The target is an acyl-CoA thioesterase from Burkholderiaceae.

Target sequence: MNESSEIVVSDLPFTVRRTARWADCDPAGVVFAGRYTDYLLGAVMHFMRRIGYGTNGQAGRESGVGLPCKHMRLTFHASLYPEDVVDIRIEVGEIRTHTFDLIARACLLDGRLAFEGQFTPIAIRGDVRESTSIPAALCEALQPYRLAKEAA

Starting binder sequence: GPKFTLEISQEIFLTPEEIKEAEREAREEAREQYEKAIASADPEEREKYEEMYKAYLEESERFAKIFSSFYPDDDDGVYGPVMKMELSS

Here is the predicted structure of the unmutated complex.
């Protein structure tokens, strides 16, 4: 039901375009601040799907590793109104043994920053409550999307 | 102007009782931050703080429901997010 409001518009840098809907807004016509978490999560889900580790992705199933959210931070900068469009750029930050950071910046098309955030998955074994090493294939899939300063 | 940050941690290694206590503590801290913020806020800032606090309360409840349903098979225990709010000016 949200097929046209959220689309991938660039693979590098990975970018999801989201249109604010009236359904996202309070009666005053401003996007309810809580909806920004949906925008962030939607962009992250597109990214995870792109690299093969979406909810039902083959690479995730074959590895036996789950990638739940260990930590997420979201900072709000500007209000959004119905029909506003933001481009949500996802880049890979630090990759550690068991976790990695996805860095999000969402800008209005005129360049103003609407929100920014970080999403940190942790690799776990599904049959025990134990963190595990990030699979080598996942680490390789993340490399093209490393932050520009680290990719240069 | 007022800044609003939501921080969400998924506590996959805690018991249900430990998660409930962590949620209670986070909600109490958020309430204390909110009350302090509005006590010194002018009318325009107060309205923004109220919207931010309302968003925290609603998102905390919503995320608890969402995440409890996403990974039921990846973990033997209950796990759900603990959401913290940070308000500053």
């Amino acid at each position: 039901m949200n097929e046209s409001s959220e689309i991938v518009v660039s693979d590098l840098p990975f970018t999801v375009r989201r249109t604010a809907r009236w359904a996202d807004c309070d009666p005053a016509g401003v996007v309810f601040a809580g909806r920004y978490t949906d925008y962030l999560l939607g962009a992250v889900m597109h990214f995870m799907r792109r690299i093969g580790y979406g909810t039902n992705g083959q690479a995730g199933r074959e590895s036996g590793v789950g990638l739940p959210c260990k930590h997420m931070r979201l900072t709000f900068h500007a209000s959004l109104y119905p029909e506003d469009v933001v481009d949500i750029r996802i880049e890979v930050g630090e990759i550690r043994t068991h976790t990695f950071d996805l860095i999000a910046r969402a800008c209005l098309l005129d360049g103003r920053l609407a929100f920014e955030g970080q999403f940190t998955p942790i690799a776990i074994r599904g049959d025990v409550r134990e963190s595990t090493s990030i699979p080598a294939a996942l680490c390789e899939a993340l490399q093209p999307y490393r932050l520009a300063k680290e990719a240069a | 102007g007022p800044k609003f940050t939501l921080e969400i941690s998924q506590e996959i290694f805690l018991t249900p009782e430990e998660i409930k206590e962590a949620e209670r503590e986070a909600r109490e801290e958020a309430r204390e931050q909110y009350e302090k913020a509005i006590a010194s806020a002018d009318p325009e800032e107060r309205e923004k703080y109220e919207e931010m606090y309302k968003a925290y309360l609603e998102e905390s409840e919503r995320f608890a429901k969402i995440f409890s349903s996403f990974y039921p098979d990846d973990d033997d225990g209950v796990y759900g997010p603990v959401m913290k709010m940070e308000l500053s000016s």

All structures and outcomes here are computed predictions, and none has been confirmed by experiment.

What does F13T do? The binder's Phe13 sits in a loop and only grazes the target's Arg129, Glu130 and Ser131.

Result: Predicted affinity is about the same, so the starting design remains the running best. Thr13 makes no lasting contact, while the binder's Glu11 gains a salt bridge to the target's Lys70. The ring probably contributed little.

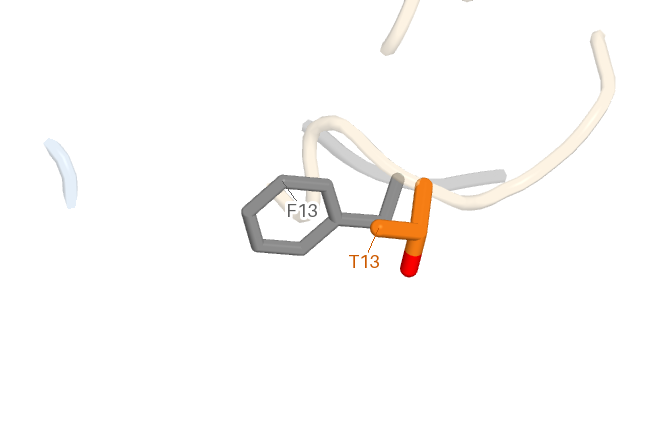
F13T, with the old binder laid onto the new pose and no target residue near enough to draw; close-ups show the old side chain in gray, the new one in orange and target residues in blue. The close-ups each come from a single predicted structure, whose polar contacts are dashed; the text goes by what most predictions agree on, which may be fewer bonds.

How does S9T fare? Ser9, in the binder's first strand, lightly brushes the target's Lys70 and His71.

Result: The calculation favors this variant, which becomes the running best. Thr9 touches the same residues just as lightly, but its neighbor Gln10 now packs against the target's Lys70. Threonine's branched side chain suits strands and may steady this one.

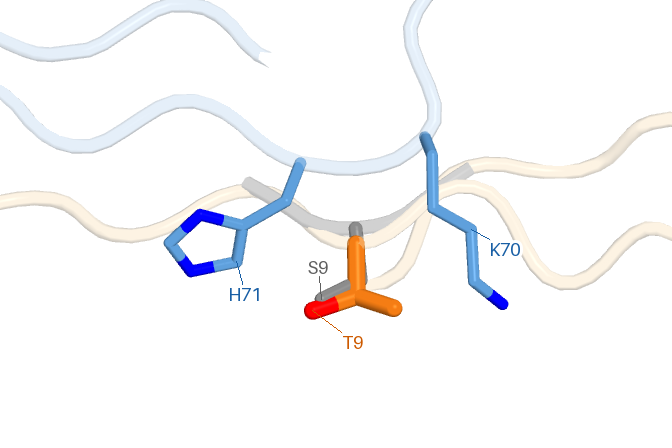
S9T beside the target's Lys70 and His71.

What follows from Y79S? The binder's Tyr79 lies in a loop and rests against the target's Arg129.

Result: There is little change in predicted affinity, and Tyr79 is kept. Ser79 has no stable contact with the target, which suggests that the tyrosine's packing is dispensable.

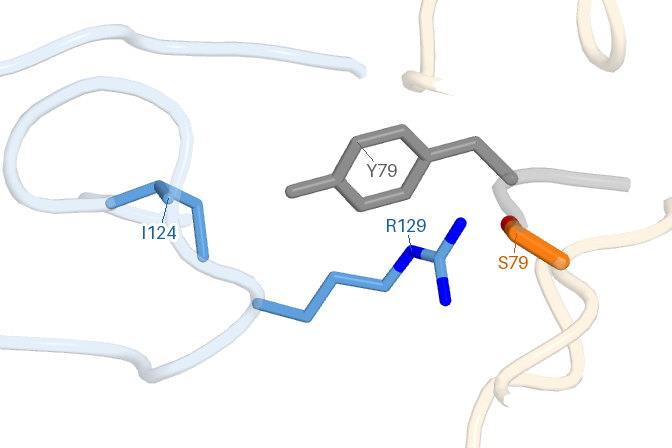
Y79S with the target's Ile124 and Arg129.

What is the effect of E59H? Glu59, on the binder's second helix, packs against the target's Gly34 and hydrogen-bonds to Thr37.

Result: The substitution is expected to hurt and is dropped. His59 still meets Gly34, but neither it nor the binder's Arg62 bonds to Thr37. The binder's Ala55 and Phe63 lose packing on the target's Phe32 and Leu41, respectively. New contacts from the binder's Ile66 and Phe70 apparently cannot make up for the disturbed polar cluster.

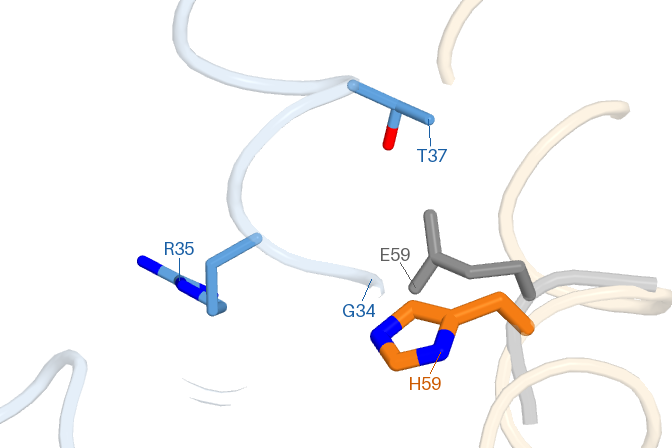
E59H with the target's Gly34, Arg35 and Thr37.

How does the design respond to M52F? Met52, also on the binder's second helix, has no consistent contact with the target.

Result: Predicted affinity is higher, and M52F joins S9T in the running best. Phe52 packs against the target's Ala33. A broad, rigid ring probably covers this small nonpolar side chain more reliably than flexible methionine does.

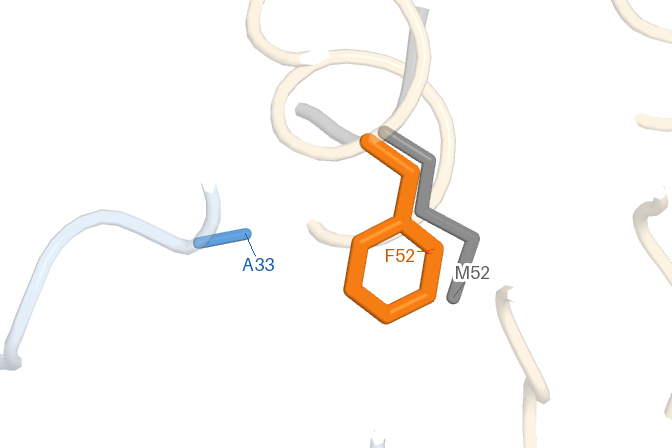
M52F beside the target's Ala33.

What happens with F4Q? Phe4, in the binder's first strand, packs against the target's Ala33 and Phe76 and forms a backbone hydrogen bond with Phe76.

Result: This variant is disfavored by the calculation and set aside. Gln4 keeps the backbone bond but loses the packing. The binder's Glu51 also loses contact with the target's Phe32 and Ala33, and its Phe13 leaves the target's Ile122. A polar amide is probably a poor match for the nonpolar surface around position 4.

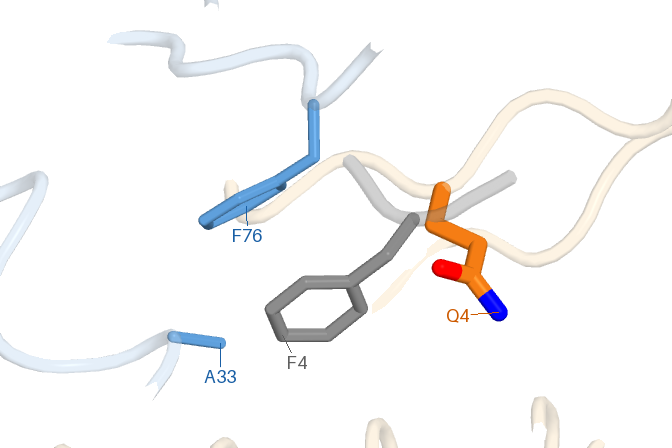
F4Q with the target's Ala33 and Phe76.

What comes of T5F? The binder's Thr5, next along the strand, lies against the target's Arg73 and hydrogen-bonds to Thr75.

Result: Predicted affinity is far lower, so Thr5 stays. The calculation cannot place this binder with confidence, leaving no new contacts to interpret. Phenylalanine lacks threonine's hydroxyl, and its bulk may also interfere with strand pairing.

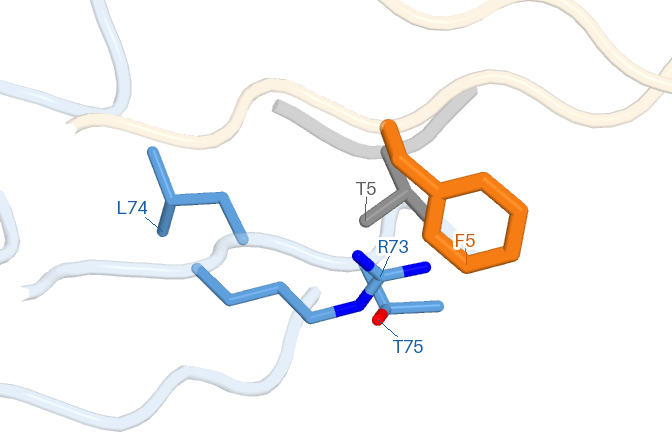
T5F with the target's Arg73, Leu74 and Thr75.

How does R62W compare with the running best? Arg62, on the binder's second helix, hydrogen-bonds to the target's Thr37 and forms a salt bridge with Asp38, while lying near the like-charged Arg35.

Result: The calculation disfavors it, and Arg62 is retained. Trp62 packs against Arg35 but makes neither polar contact. Farther away, the binder's Phe13 and Glu51 lose packing on the target's Ile122 and Phe32, respectively. Arginine's particular shape and polar tip may help seat the helix in a way the ring cannot.

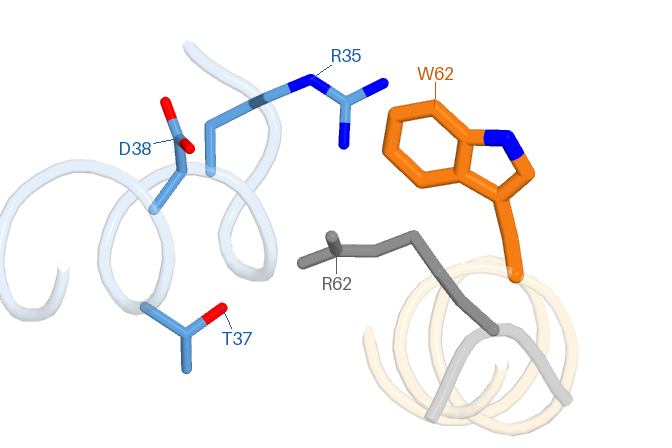
R62W with the target's Arg35, Thr37 and Asp38.

What does F4D do? The binder's Phe4 again starts out against the target's Ala33 and Phe76, with its backbone bonded to Phe76.

Result: This substitution is expected to hurt greatly and is not kept. No reliable binding arrangement emerges. Burying a short, charged side chain against nonpolar groups is costly, which could explain why aspartate fares even worse than glutamine.

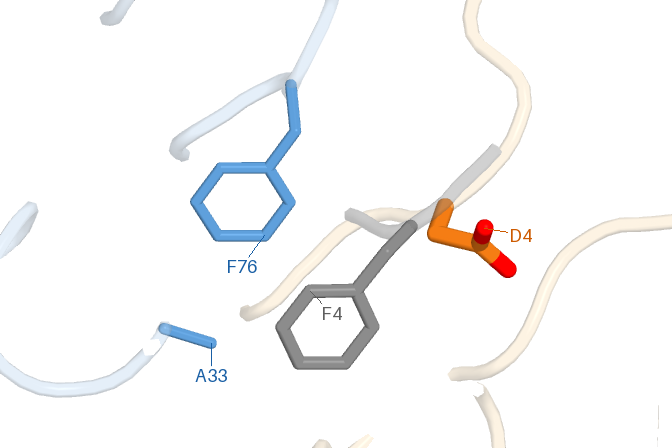
F4D with the target's Ala33 and Phe76.

How does F4M fare? It replaces the same binder ring, Phe4, that touches the target's Ala33 and Phe76.

Result: Predicted affinity rises, and F4M is carried into the running best. Met4 keeps the backbone bond and the packing on Phe76, though not the contact with Ala33. The binder's Phe13 leaves the target's Ile122, and its Glu86 loses a salt bridge to the target's Arg73, so the contacts do not explain the gain. Together, the variants at position 4 suggest a need for a nonpolar side chain, which does not have to be aromatic.

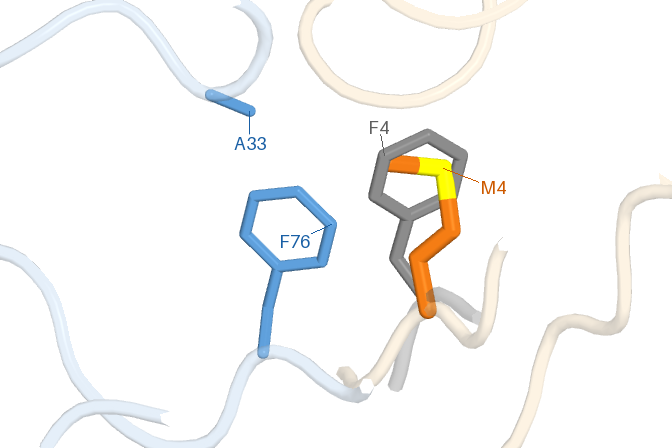
F4M with the target's Ala33 and Phe76.

What is the effect of D73L? Asp73 sits in a binder loop and makes no persistent contact with the target.

Result: Predicted affinity is lower, and the running best stands. Leu73 packs against the target's Arg129, and the binder's Tyr71 reaches the target's Pro68. However, the binder's Lys48 loses its hydrogen bond to the target's Ser79, and Glu51 loses contacts with the target's Phe32 and Ala33. The new loop contacts may come at the cost of shifting the helix.

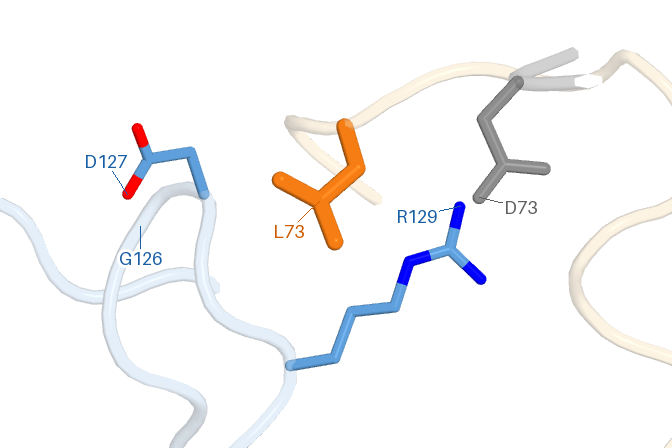
D73L, with the old binder laid onto the new pose, near the target's Gly126, Asp127 and Arg129.

What happens with I8L? Ile8, in the binder's first strand, packs against the target's Met72 and shares a backbone hydrogen bond with it.

Result: The substitution is expected to help and enters the running best. Leu8 makes the same contacts, so they offer no explanation. Leucine branches farther from the backbone and may simply fit Met72 more comfortably.

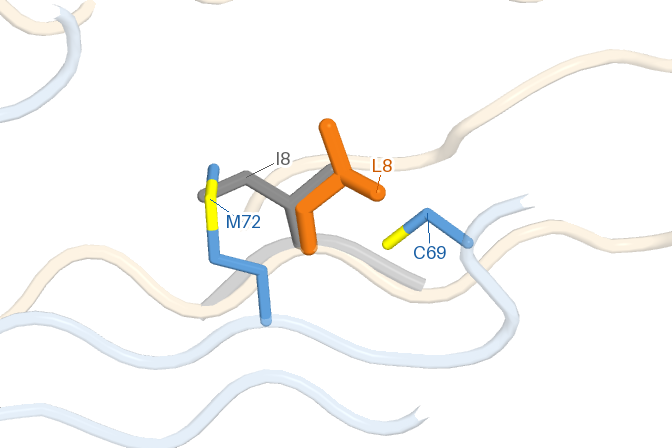
I8L with the target's Cys69 and Met72.

What comes of Y79R? The binder's loop residue Tyr79 still rests on the target's Arg129.

Result: The calculation is roughly indifferent, and the running best is unchanged. Arg79 puts a positive charge near Arg129 without an evident penalty. As with serine, this suggests that the position matters little.

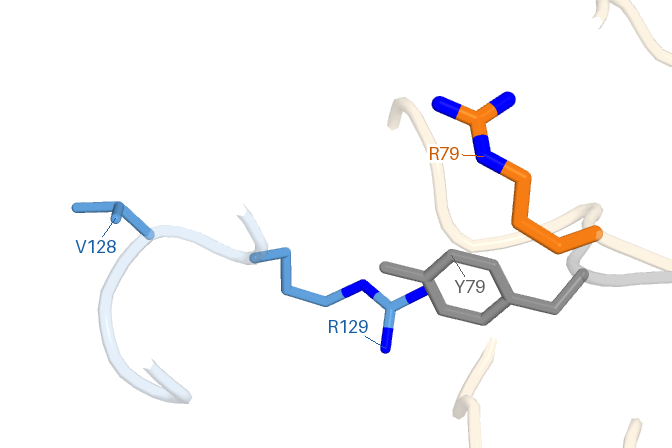
Y79R with the target's Val128 and Arg129.

How does the design respond to R62K? The binder's Arg62 bonds to the target's Thr37 and pairs with Asp38, close to Arg35.

Result: The variant is strongly disfavored by the calculation and is discarded. Lys62 keeps both the hydrogen bond and the salt bridge, so local contacts do not account for the drop. The binder's Lys3 gains packing on the target's Thr75, but Lys48 loses its bond to the target's Ser79, and Glu51 and Phe52 both leave the target's Ala33. Since tryptophan is also disfavored, arginine's geometry probably matters beyond its charge.

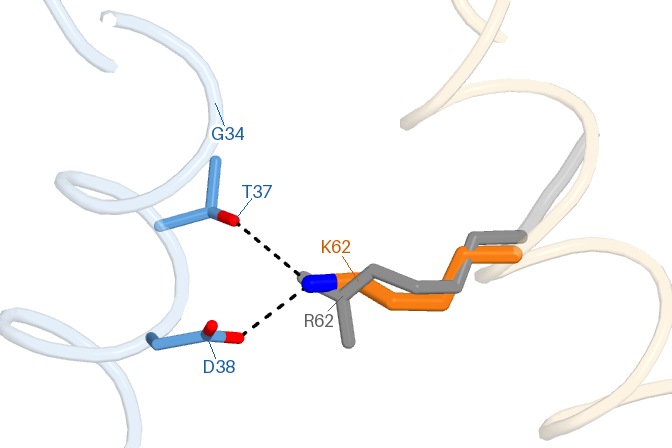
R62K with the target's Gly34, Thr37 and Asp38.

What follows from E51R? Glu51, on the binder's second helix, packs against the target's Phe32 and Ala33, hydrogen-bonds to the Ala33 backbone and lies near the like-charged Asp26.

Result: Predicted affinity falls, so Glu51 stays. Arg51 forms a salt bridge with Asp26 but gives up the Phe32 and Ala33 contacts. The binder's Phe52 also leaves Ala33, and its Lys48 loses the bond to the target's Ser79. The close fit around Ala33 appears to be worth more than the new charge pair.

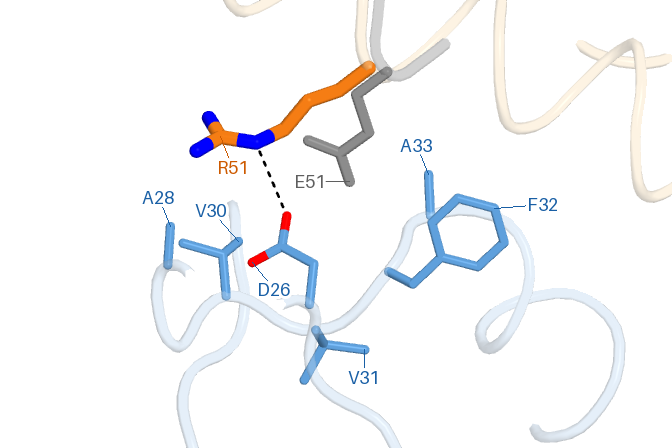
E51R with the target's Asp26, Ala28, Val30, Val31, Phe32 and Ala33.

What does F63V do? Phe63, on the binder's second helix, packs against the target's Thr37, Leu41 and Met72.

Result: Predicted affinity is much lower, and Phe63 is kept. Val63 merely skims Thr37. The binder's Glu51 loses its contacts with the target's Phe32 and Ala33, although its Glu7 gains a salt bridge to the target's Arg73. Valine is probably too small to fill the space between the target's helix and strand.

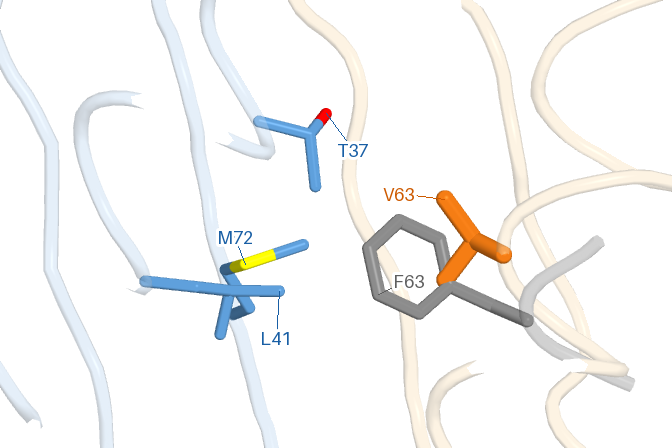
F63V with the target's Thr37, Leu41 and Met72.

The best design overall carries F4M+I8L+S9T+M52F. Its predicted affinity is far higher than that of the starting design, and its interface is modelled with confidence.

Final binder sequence: GPKMTLELTQEIFLTPEEIKEAEREAREEAREQYEKAIASADPEEREKYEEFYKAYLEESERFAKIFSSFYPDDDDGVYGPVMKMELSS

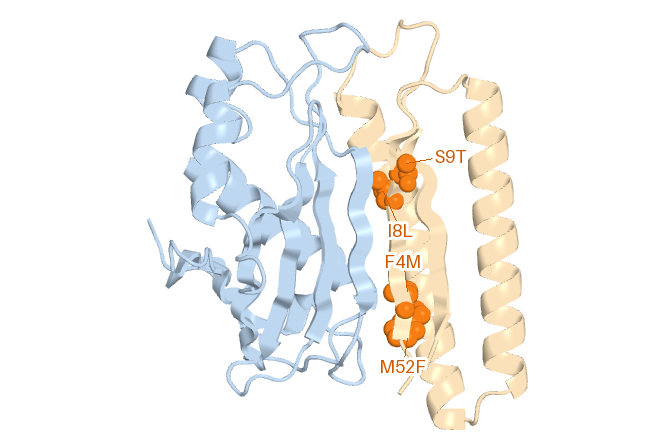
The whole final complex, with the target in pale blue, the binder in pale orange and the side chains that differ from the start as orange spheres.

For this target, the predictions favor a binder that pairs a strand with the target's strand and lays a helix alongside. Binder positions 4, 6, 8 and 10 make backbone hydrogen bonds to the target's Phe76, Leu74, Met72 and Lys70, respectively. The preferred side chains are nonpolar methionine at 4, leucine at 8, strand-friendly threonine at 9, and threonine at 5, where it bonds to the target's Thr75.

On the helix, the predictions favor phenylalanine at 52, over the target's Ala33 and Phe76, and at 63, against Thr37, Leu41 and Met72. They also favor glutamate at 51 for the target's Ala33 backbone, glutamate at 59 for its Thr37 and Arg35, and arginine at 62 for its Thr37 and Asp38.

Binder loop positions 13 and 79 appear tolerant. The calculations argue against polar or charged residues at 4, a bulky ring at 5, a small side chain at 63 and even the conservative lysine at 62. They also warn against winning a new contact, as with Arg51 or Leu73 on the binder, at the expense of the fit around the target's Phe32 and Ala33.